# Mutations in a minibinder against chemical-damaging agent resistance protein C

The target is chemical-damaging agent resistance protein C from Gammaproteobacteria, or possibly one domain of it. Its modelled binding site consists mainly of loops, with some helix and strand residues, and presents both acidic and hydrophobic side chains.

Target sequence: MAISLTKGQNVSLSKTDPSLKNVLVGLGWDARSTDGQNFDLDASIFMTKENGKVPSDSYFIFYNQVHSPCGGVEHTGDNLTGGGDGDDESIIVKLDQIQNDIKSLFIAVTIHEAEARRQNFGQVSNAFVRLVNHDTDEEIVRFDLSEDYSTETAMIFGEIYRHNGEWKFRAVGQGYSGGLYALCQQYGVNVG

Starting binder sequence: MSLFERLKIRFNRLMVEANEVEKELKELVKEFSPKIRKKYAYQIAKLLGRFKRMGQFDIEKLTNKQLEGLIIESIMLIYAARVNIRTLKEEMAQ

In silico complex, binder last:
Amino acid sequence: MAISLTKGQNVSLSKTDPSLKNVLVGLGWDARSTDGQNFDLDASIFMTKENGKVPSDSYFIFYNQVHSPCGGVEHTGDNLTGGGDGDDESIIVKLDQIQNDIKSLFIAVTIHEAEARRQNFGQVSNAFVRLVNHDTDEEIVRFDLSEDYSTETAMIFGEIYRHNGEWKFRAVGQGYSGGLYALCQQYGVNVG
Amino acid sequence: MSLFERLKIRFNRLMVEANEVEKELKELVKEFSPKIRKKYAYQIAKLLGRFKRMGQFDIEKLTNKQLEGLIIESIMLIYAARVNIRTLKEEMAQ
Repeated sequence: MAISLTKGQNVSLSKTDPSLKNVLVGLGWDARSTDGQNFDLDASIFMTKENGKVPSDSYFIFYNQVHSPCGGVEHTGDNLTGGGDGDDESIIVKLDQIQNDIKSLFIAVTIHEAEARRQNFGQVSNAFVRLVNHDTDEEIVRFDLSEDYSTETAMIFGEIYRHNGEWKFRAVGQGYSGGLYALCQQYGVNVG
Repeated sequence: MSLFERLKIRFNRLMVEANEVEKELKELVKEFSPKIRKKYAYQIAKLLGRFKRMGQFDIEKLTNKQLEGLIIESIMLIYAARVNIRTLKEEMAQ
């Protein structure tokens, strides 16, 4: 029973699927080569407290840190083609293993070396995020990004968050310039 | 000294650091068990490919803005590699 969201909408994951424990966060996009240079996109999660900052750099989950300290988030590292039929990247979220002081999981996609390659999200089409019950393979919610992000090199696709004793998902669709580094600054990850 | 020249000096310093981190990563990979090699194959390949690509830029052909962007990406790559090295050492000690 999949719910299609538009930017800014939210849904209760706990009420939509009371059995939900293991969430597959699927991310997909279509990206054409620019000037003969392929896109190199990354998926990541920032696990933040109520103040909007990570507790430590270990709560920034990306290709070089595939497990959170609590075990609740795992970057699968799948290498996908970007063909638009299935997920290009996926992340596993085990909701019952996320420590209590984590308020939000921000789901990000960023373009590596975007400035040097003159790339941005305006050259990316059919971008989406979907949440799947990993135990049943049933898609719960989907957000297809439809706005023009021609000045942005990083995106927050969505947010999984705690609210009133339940887990919810918000369709975000917010773009940023400055790539993954800018998001690290936003969420308090000290990269150097 | 021009802004571009200052950026080149900073980038060249980062490349020295990147080369040392890449070397450390490659030495660690030589010690992998088959299980660890399979588990971390994706991120190791991604890291090594990014180190290789970073060394292939002709920085004399970049604008100041592009070189600033590449400096930022170098910082991120070194950080990512150091996190991986730490994680791998912890896994291999078990």

The 94-residue binder meets the site mostly through helices 2 and 3. Each mutant is compared with the template, the best design up to that point. All structures and outcomes reflect a computational prediction of the interface, and none comes from an experiment.

## E to R at position 73

This mutation is predicted to destabilize the complex severely. In helix 3, binder E73 hydrogen-bonds to target H112 and the backbone of target E113. Arginine is longer and reverses the charge, so it probably cannot take over as a hydrogen-bond acceptor. The mutant cannot be placed reliably on the target, leaving its contacts unknown.

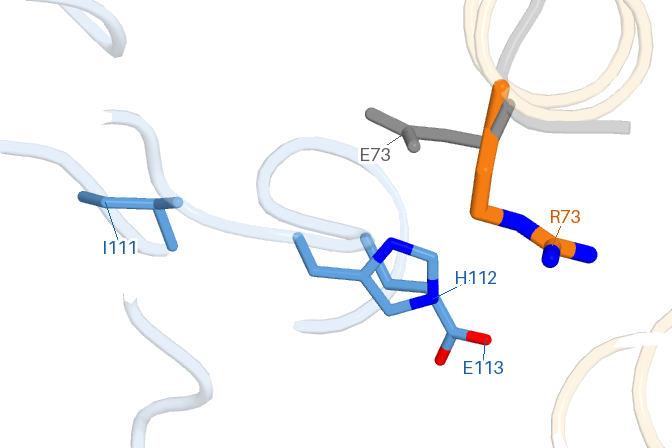
E (gray) to R (orange) at position 73, with target I111, H112 and E113 in blue. Throughout, dashed lines are the polar contacts of just the one model drawn; the text counts only contacts that most of the models share.

## L to F at position 70

The mutant underperforms in silico. Leucine in helix 3 only grazes target E113, whereas phenylalanine rests against it. Meanwhile, binder F57 loses contact with target E113 and A116, and binder R53 loses its salt bridge to target D40. The larger ring may gain its contact at its neighbours' expense.

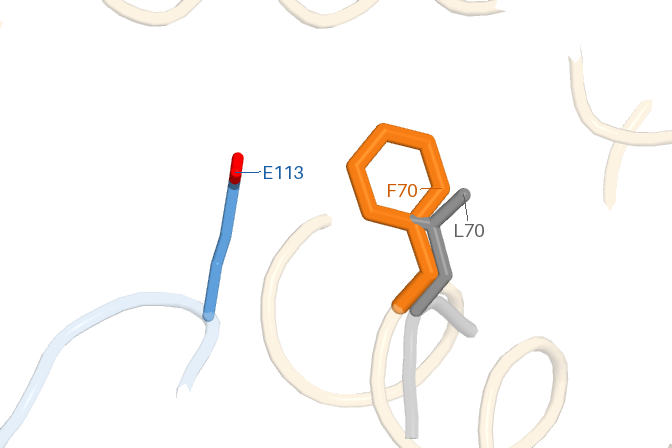
L to F at position 70, with target E113.

## V to H at position 83

Predicted binding is weaker with histidine. The helix 3 valine lies against target N64 and Q65; histidine hydrogen-bonds to Q65 but leaves N64. The salt bridge from binder K65 to target E115 and the bond from binder E73 to the target backbone also disappear, which may outweigh the gain.

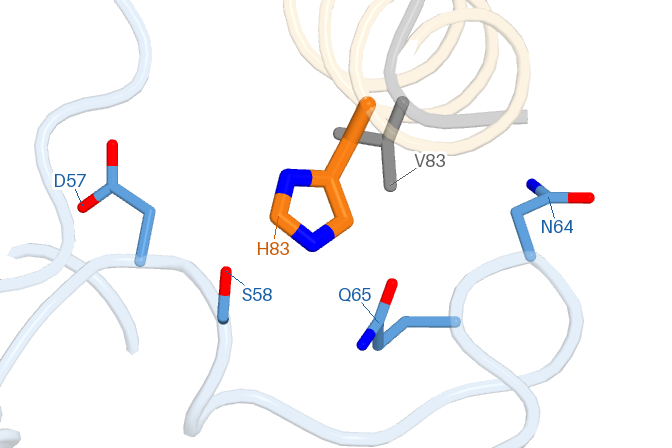
V to H at position 83, with target residues including N64 and Q65.

## Y to L at position 79

Leucine is predicted to impair binding. Binder Y79, in helix 3, sits against a hydrophobic patch formed by target F60, F62 and V191. Leucine is hydrophobic but lacks the broad ring that plausibly suits these phenylalanines. The mutant's position on the target is too uncertain to assign contacts.

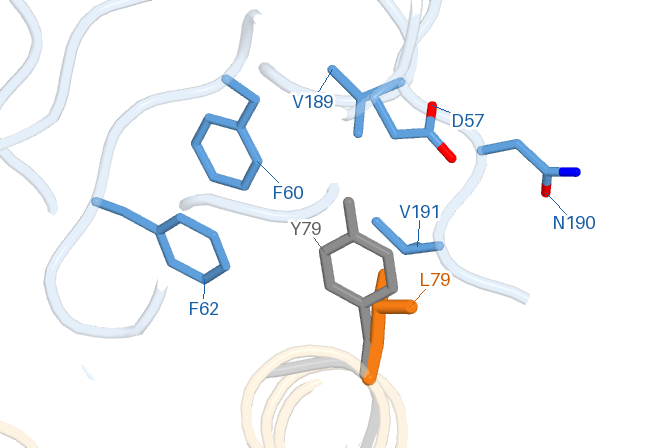
Y to L at position 79, with the mutant laid onto the template's pose beside target F60, F62 and V191.

## Y to S at position 79

The serine mutant also underperforms in silico. It retains a hydroxyl group but has little surface to offer target F60, F62 and V191, which suggests that the tyrosine ring matters. Again, the prediction settles on no dependable arrangement of the complex.

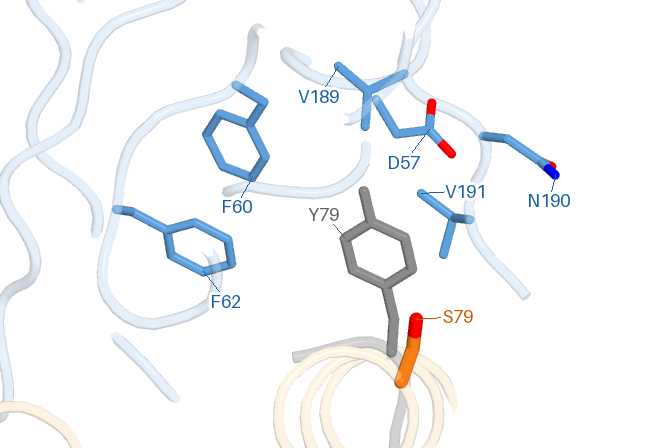
Y to S at position 79, with target residues including F60, F62 and V191.

## R to V at position 50

Predicted binding is essentially unchanged, and the starting design remains the template. Binder R50, in helix 2, forms salt bridges with target D40 and D42, hydrogen-bonds to target Y63 and contacts target H112. Valine hardly reaches the target. Binder Q66 gains a hydrogen bond to the backbone of target A116, but other polar contacts are lost, so the contacts do not readily explain this tolerance.

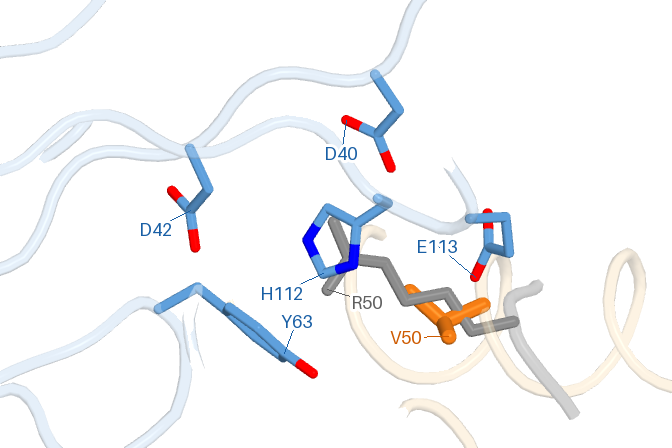
R to V at position 50, with target D40, D42, Y63, H112 and E113.

## Y to K at position 42

This mutant outperforms the template in silico and replaces it. The helix 2 tyrosine contacts target G77 and hydrogen-bonds to target E89, while lysine merely brushes target G77 and D78. Contacts from binder L47 to target Y63 and from binder K65 to target E115 are also lost. Direct contacts therefore do not explain the gain, although a positive charge may suit this acidic region.

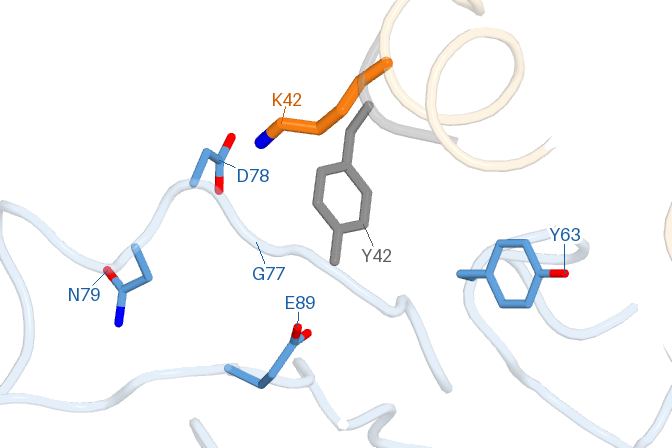
Y to K at position 42, with target residues including G77, D78 and E89.

## K to A at position 46

Alanine is predicted to diminish binding relative to the new template. Binder K46, in helix 2, forms a salt bridge with target D42 and lies against target Y63. Alanine maintains no target contact, suggesting that the charge and reach of lysine are useful here.

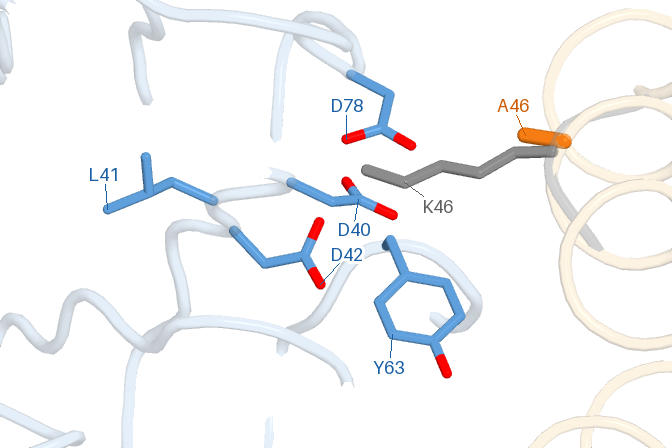
K to A at position 46, with target residues including D42 and Y63.

## Q to W at position 66

Tryptophan is predicted to destabilize the complex. In the template, binder Q66 in helix 3 touches target A116 and hydrogen-bonds to its backbone. Tryptophan stays in contact but loses the bond, and binder A80 and N84 no longer rest against target N64. A flexible amide probably matches this backbone better than a bulky ring does.

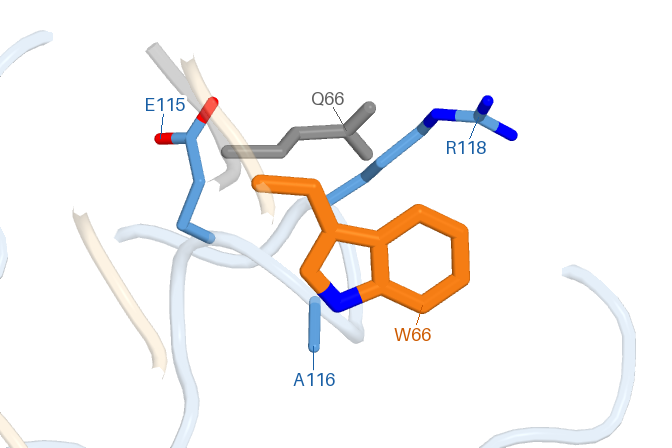
Q to W at position 66, with target E115, A116 and R118.

## E to D at position 73

Aspartate is predicted to boost binding greatly and joins K42 in the template. It keeps the contacts with target H112 and E113 and the hydrogen bond to the E113 backbone, though not the bond to H112. Binder K46 gains a hydrogen bond to the backbone of target L41, and binder R53 and F57 now meet target R117. With the same charge and one less methylene group, aspartate may let the binder settle more closely.

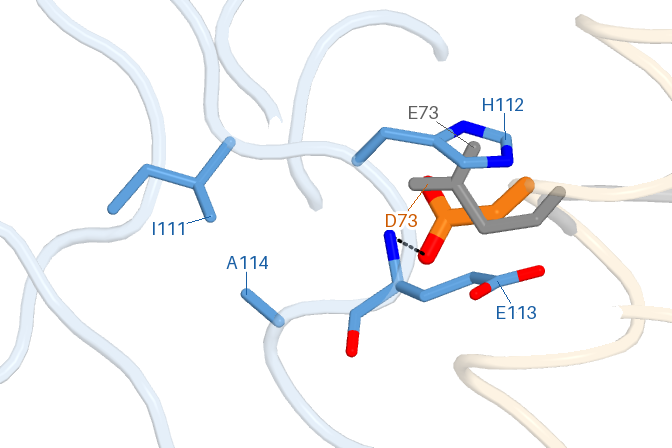
E to D at position 73, with target I111, H112, E113 and A114.

## M to K at position 76

Predicted binding is far weaker. Binder M76 extends from helix 3 into a hydrophobic cluster of target F60, L180, Y181, C184 and V191. Lysine contacts only target F60 and F62. The side chains are similar in length, so the likely cost is a charge placed among nonpolar groups, together with the lost packing.

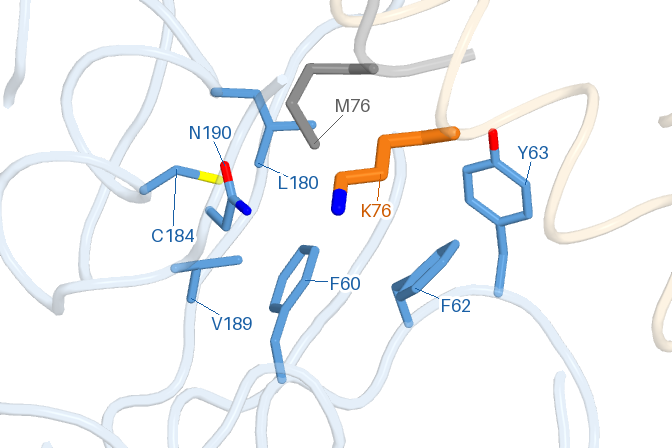
M to K at position 76, with target residues including F60, F62, L180 and C184.

## L to F at position 77

This mutant underperforms by a wide margin in silico. The helix 3 leucine makes only glancing contact with target H112, and phenylalanine makes no lasting contact. Binder D73 now lies near the like-charged target E113, while binder K46, R53 and Q66 lose interactions. The ring may act indirectly, by disturbing how the binder's helices sit together.

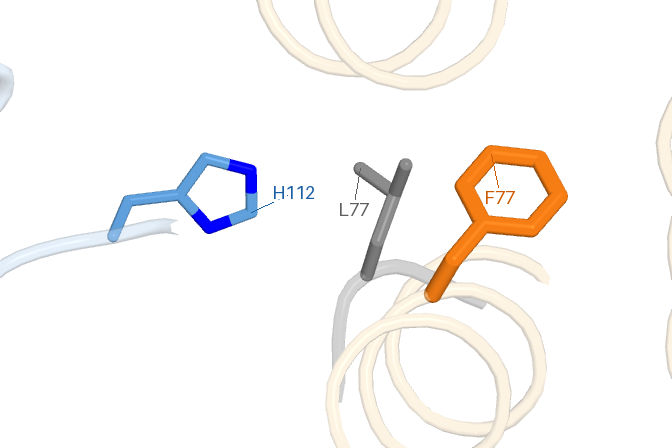
L to F at position 77, with target H112.

## Y to N at position 79

Asparagine is predicted to impair binding. It gives up the tyrosine's contacts with target F60, F62 and V191 and forms no persistent replacements. Binder M76 picks up target F62, but this apparently cannot compensate for a small polar residue facing the hydrophobic patch.

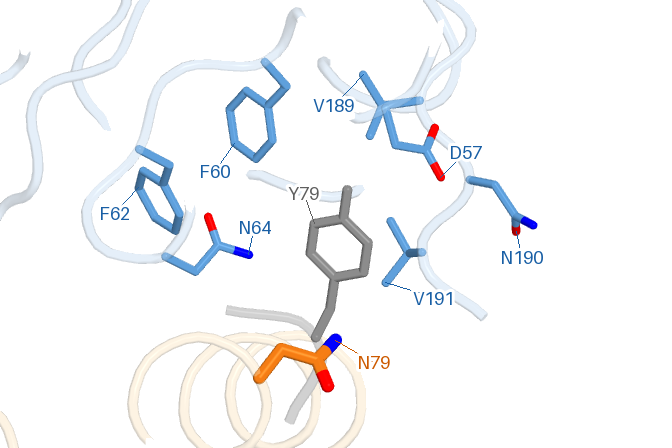
Y to N at position 79, with target residues including F60, F62 and V191.

## L to T at position 47

Threonine is predicted to improve binding and is carried forward with K42 and D73. In the template, this helix 2 leucine has no stable partner on the target. Threonine hydrogen-bonds to target N64, as the backbone of binder A80 now does too. A small polar side chain seems to suit the target amide, despite some contacts lost elsewhere.

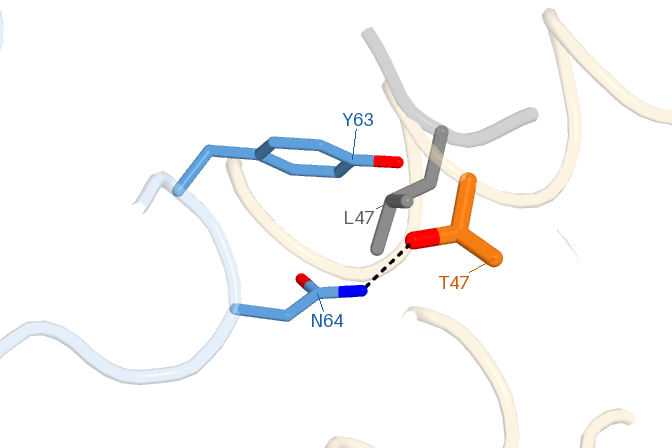
L to T at position 47, with target Y63 and N64.

## Y to I at position 79

Isoleucine is predicted to diminish binding sharply. Of the tyrosine's target partners, it keeps F62 and loses F60 and V191. Along helix 3, binder Q66 and L70 lose interactions with target A116, and binder I72 leaves target G178. A short, branched side chain probably cannot span the patch, and the helix may shift as a result.

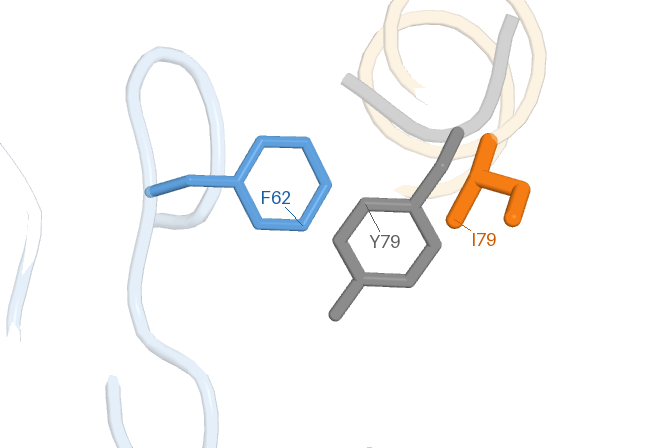
Y to I at position 79, with the template laid onto the mutant's pose beside target F62.

## R to N at position 50

The asparagine mutant underperforms in silico. Binder N50 hydrogen-bonds to target Y63 and H112 but lacks arginine's salt bridges to target D40 and D42. Binder K42 and K46 gain salt bridges, while binder D73 loses its bond to the backbone of target E113. Because valine is tolerated, albeit in an earlier template, that lost bond may matter more than the missing charge.

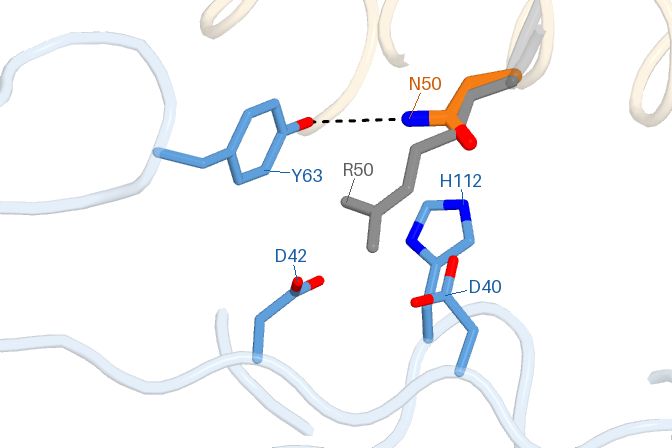
R to N at position 50, with target D40, D42, Y63 and H112.

## R to F at position 50

Predicted binding is weaker with phenylalanine. The ring leans on target E113 and keeps none of arginine's interactions. Binder K46 gains a salt bridge to target D40 as binder R53 loses its own, and binder F57 parts from target E113. The cost may come from rearrangement around a bulky ring rather than from charge alone.

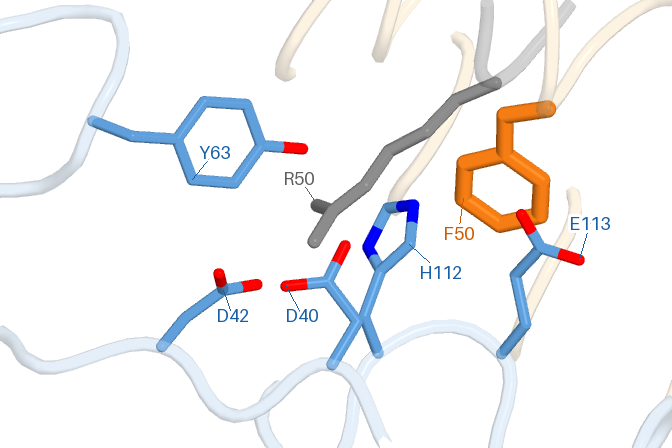
R to F at position 50, with target D40, D42, Y63, H112 and E113.

## The best design and what the predictions favor

The best design carries Y to K at position 42, L to T at position 47 and E to D at position 73. It far outperforms the starting design in silico, and its interface is predicted with confidence.

Final binder sequence: MSLFERLKIRFNRLMVEANEVEKELKELVKEFSPKIRKKYAKQIAKTLGRFKRMGQFDIEKLTNKQLEGLIIDSIMLIYAARVNIRTLKEEMAQ

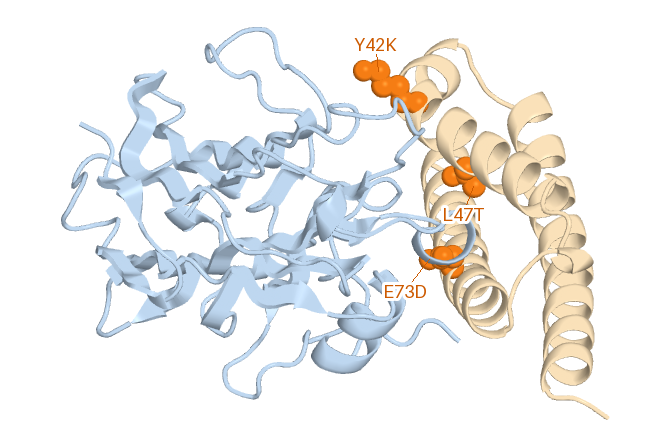
The final complex, with the target in pale blue, the binder in pale orange and the mutated side chains as orange spheres.

On binder helix 3, the predictions favor methionine at position 76 and tyrosine at 79 to cover the hydrophobic surface around target F60, F62, L180, Y181 and V191. They also favor hydrogen bonds to the target backbone, from a short acidic aspartate at 73 to target E113 and from glutamine at 66 to target A116.

On binder helix 2, they favor lysines at 42 and 46, near target D78 and D42 respectively, and a small polar threonine at 47 facing target N64. Arginine at 50 pairs with target D40 and D42, although the neutral result with valine suggests that it is not indispensable.

The predictions disfavor positive charge at binder positions 73 and 76, alanine at 46, asparagine at 50, histidine at 83 and every tested replacement of Y79. They also disfavor new aromatic bulk at 50, 66, 70 and especially 77, each of which comes with lost contacts elsewhere in the interface.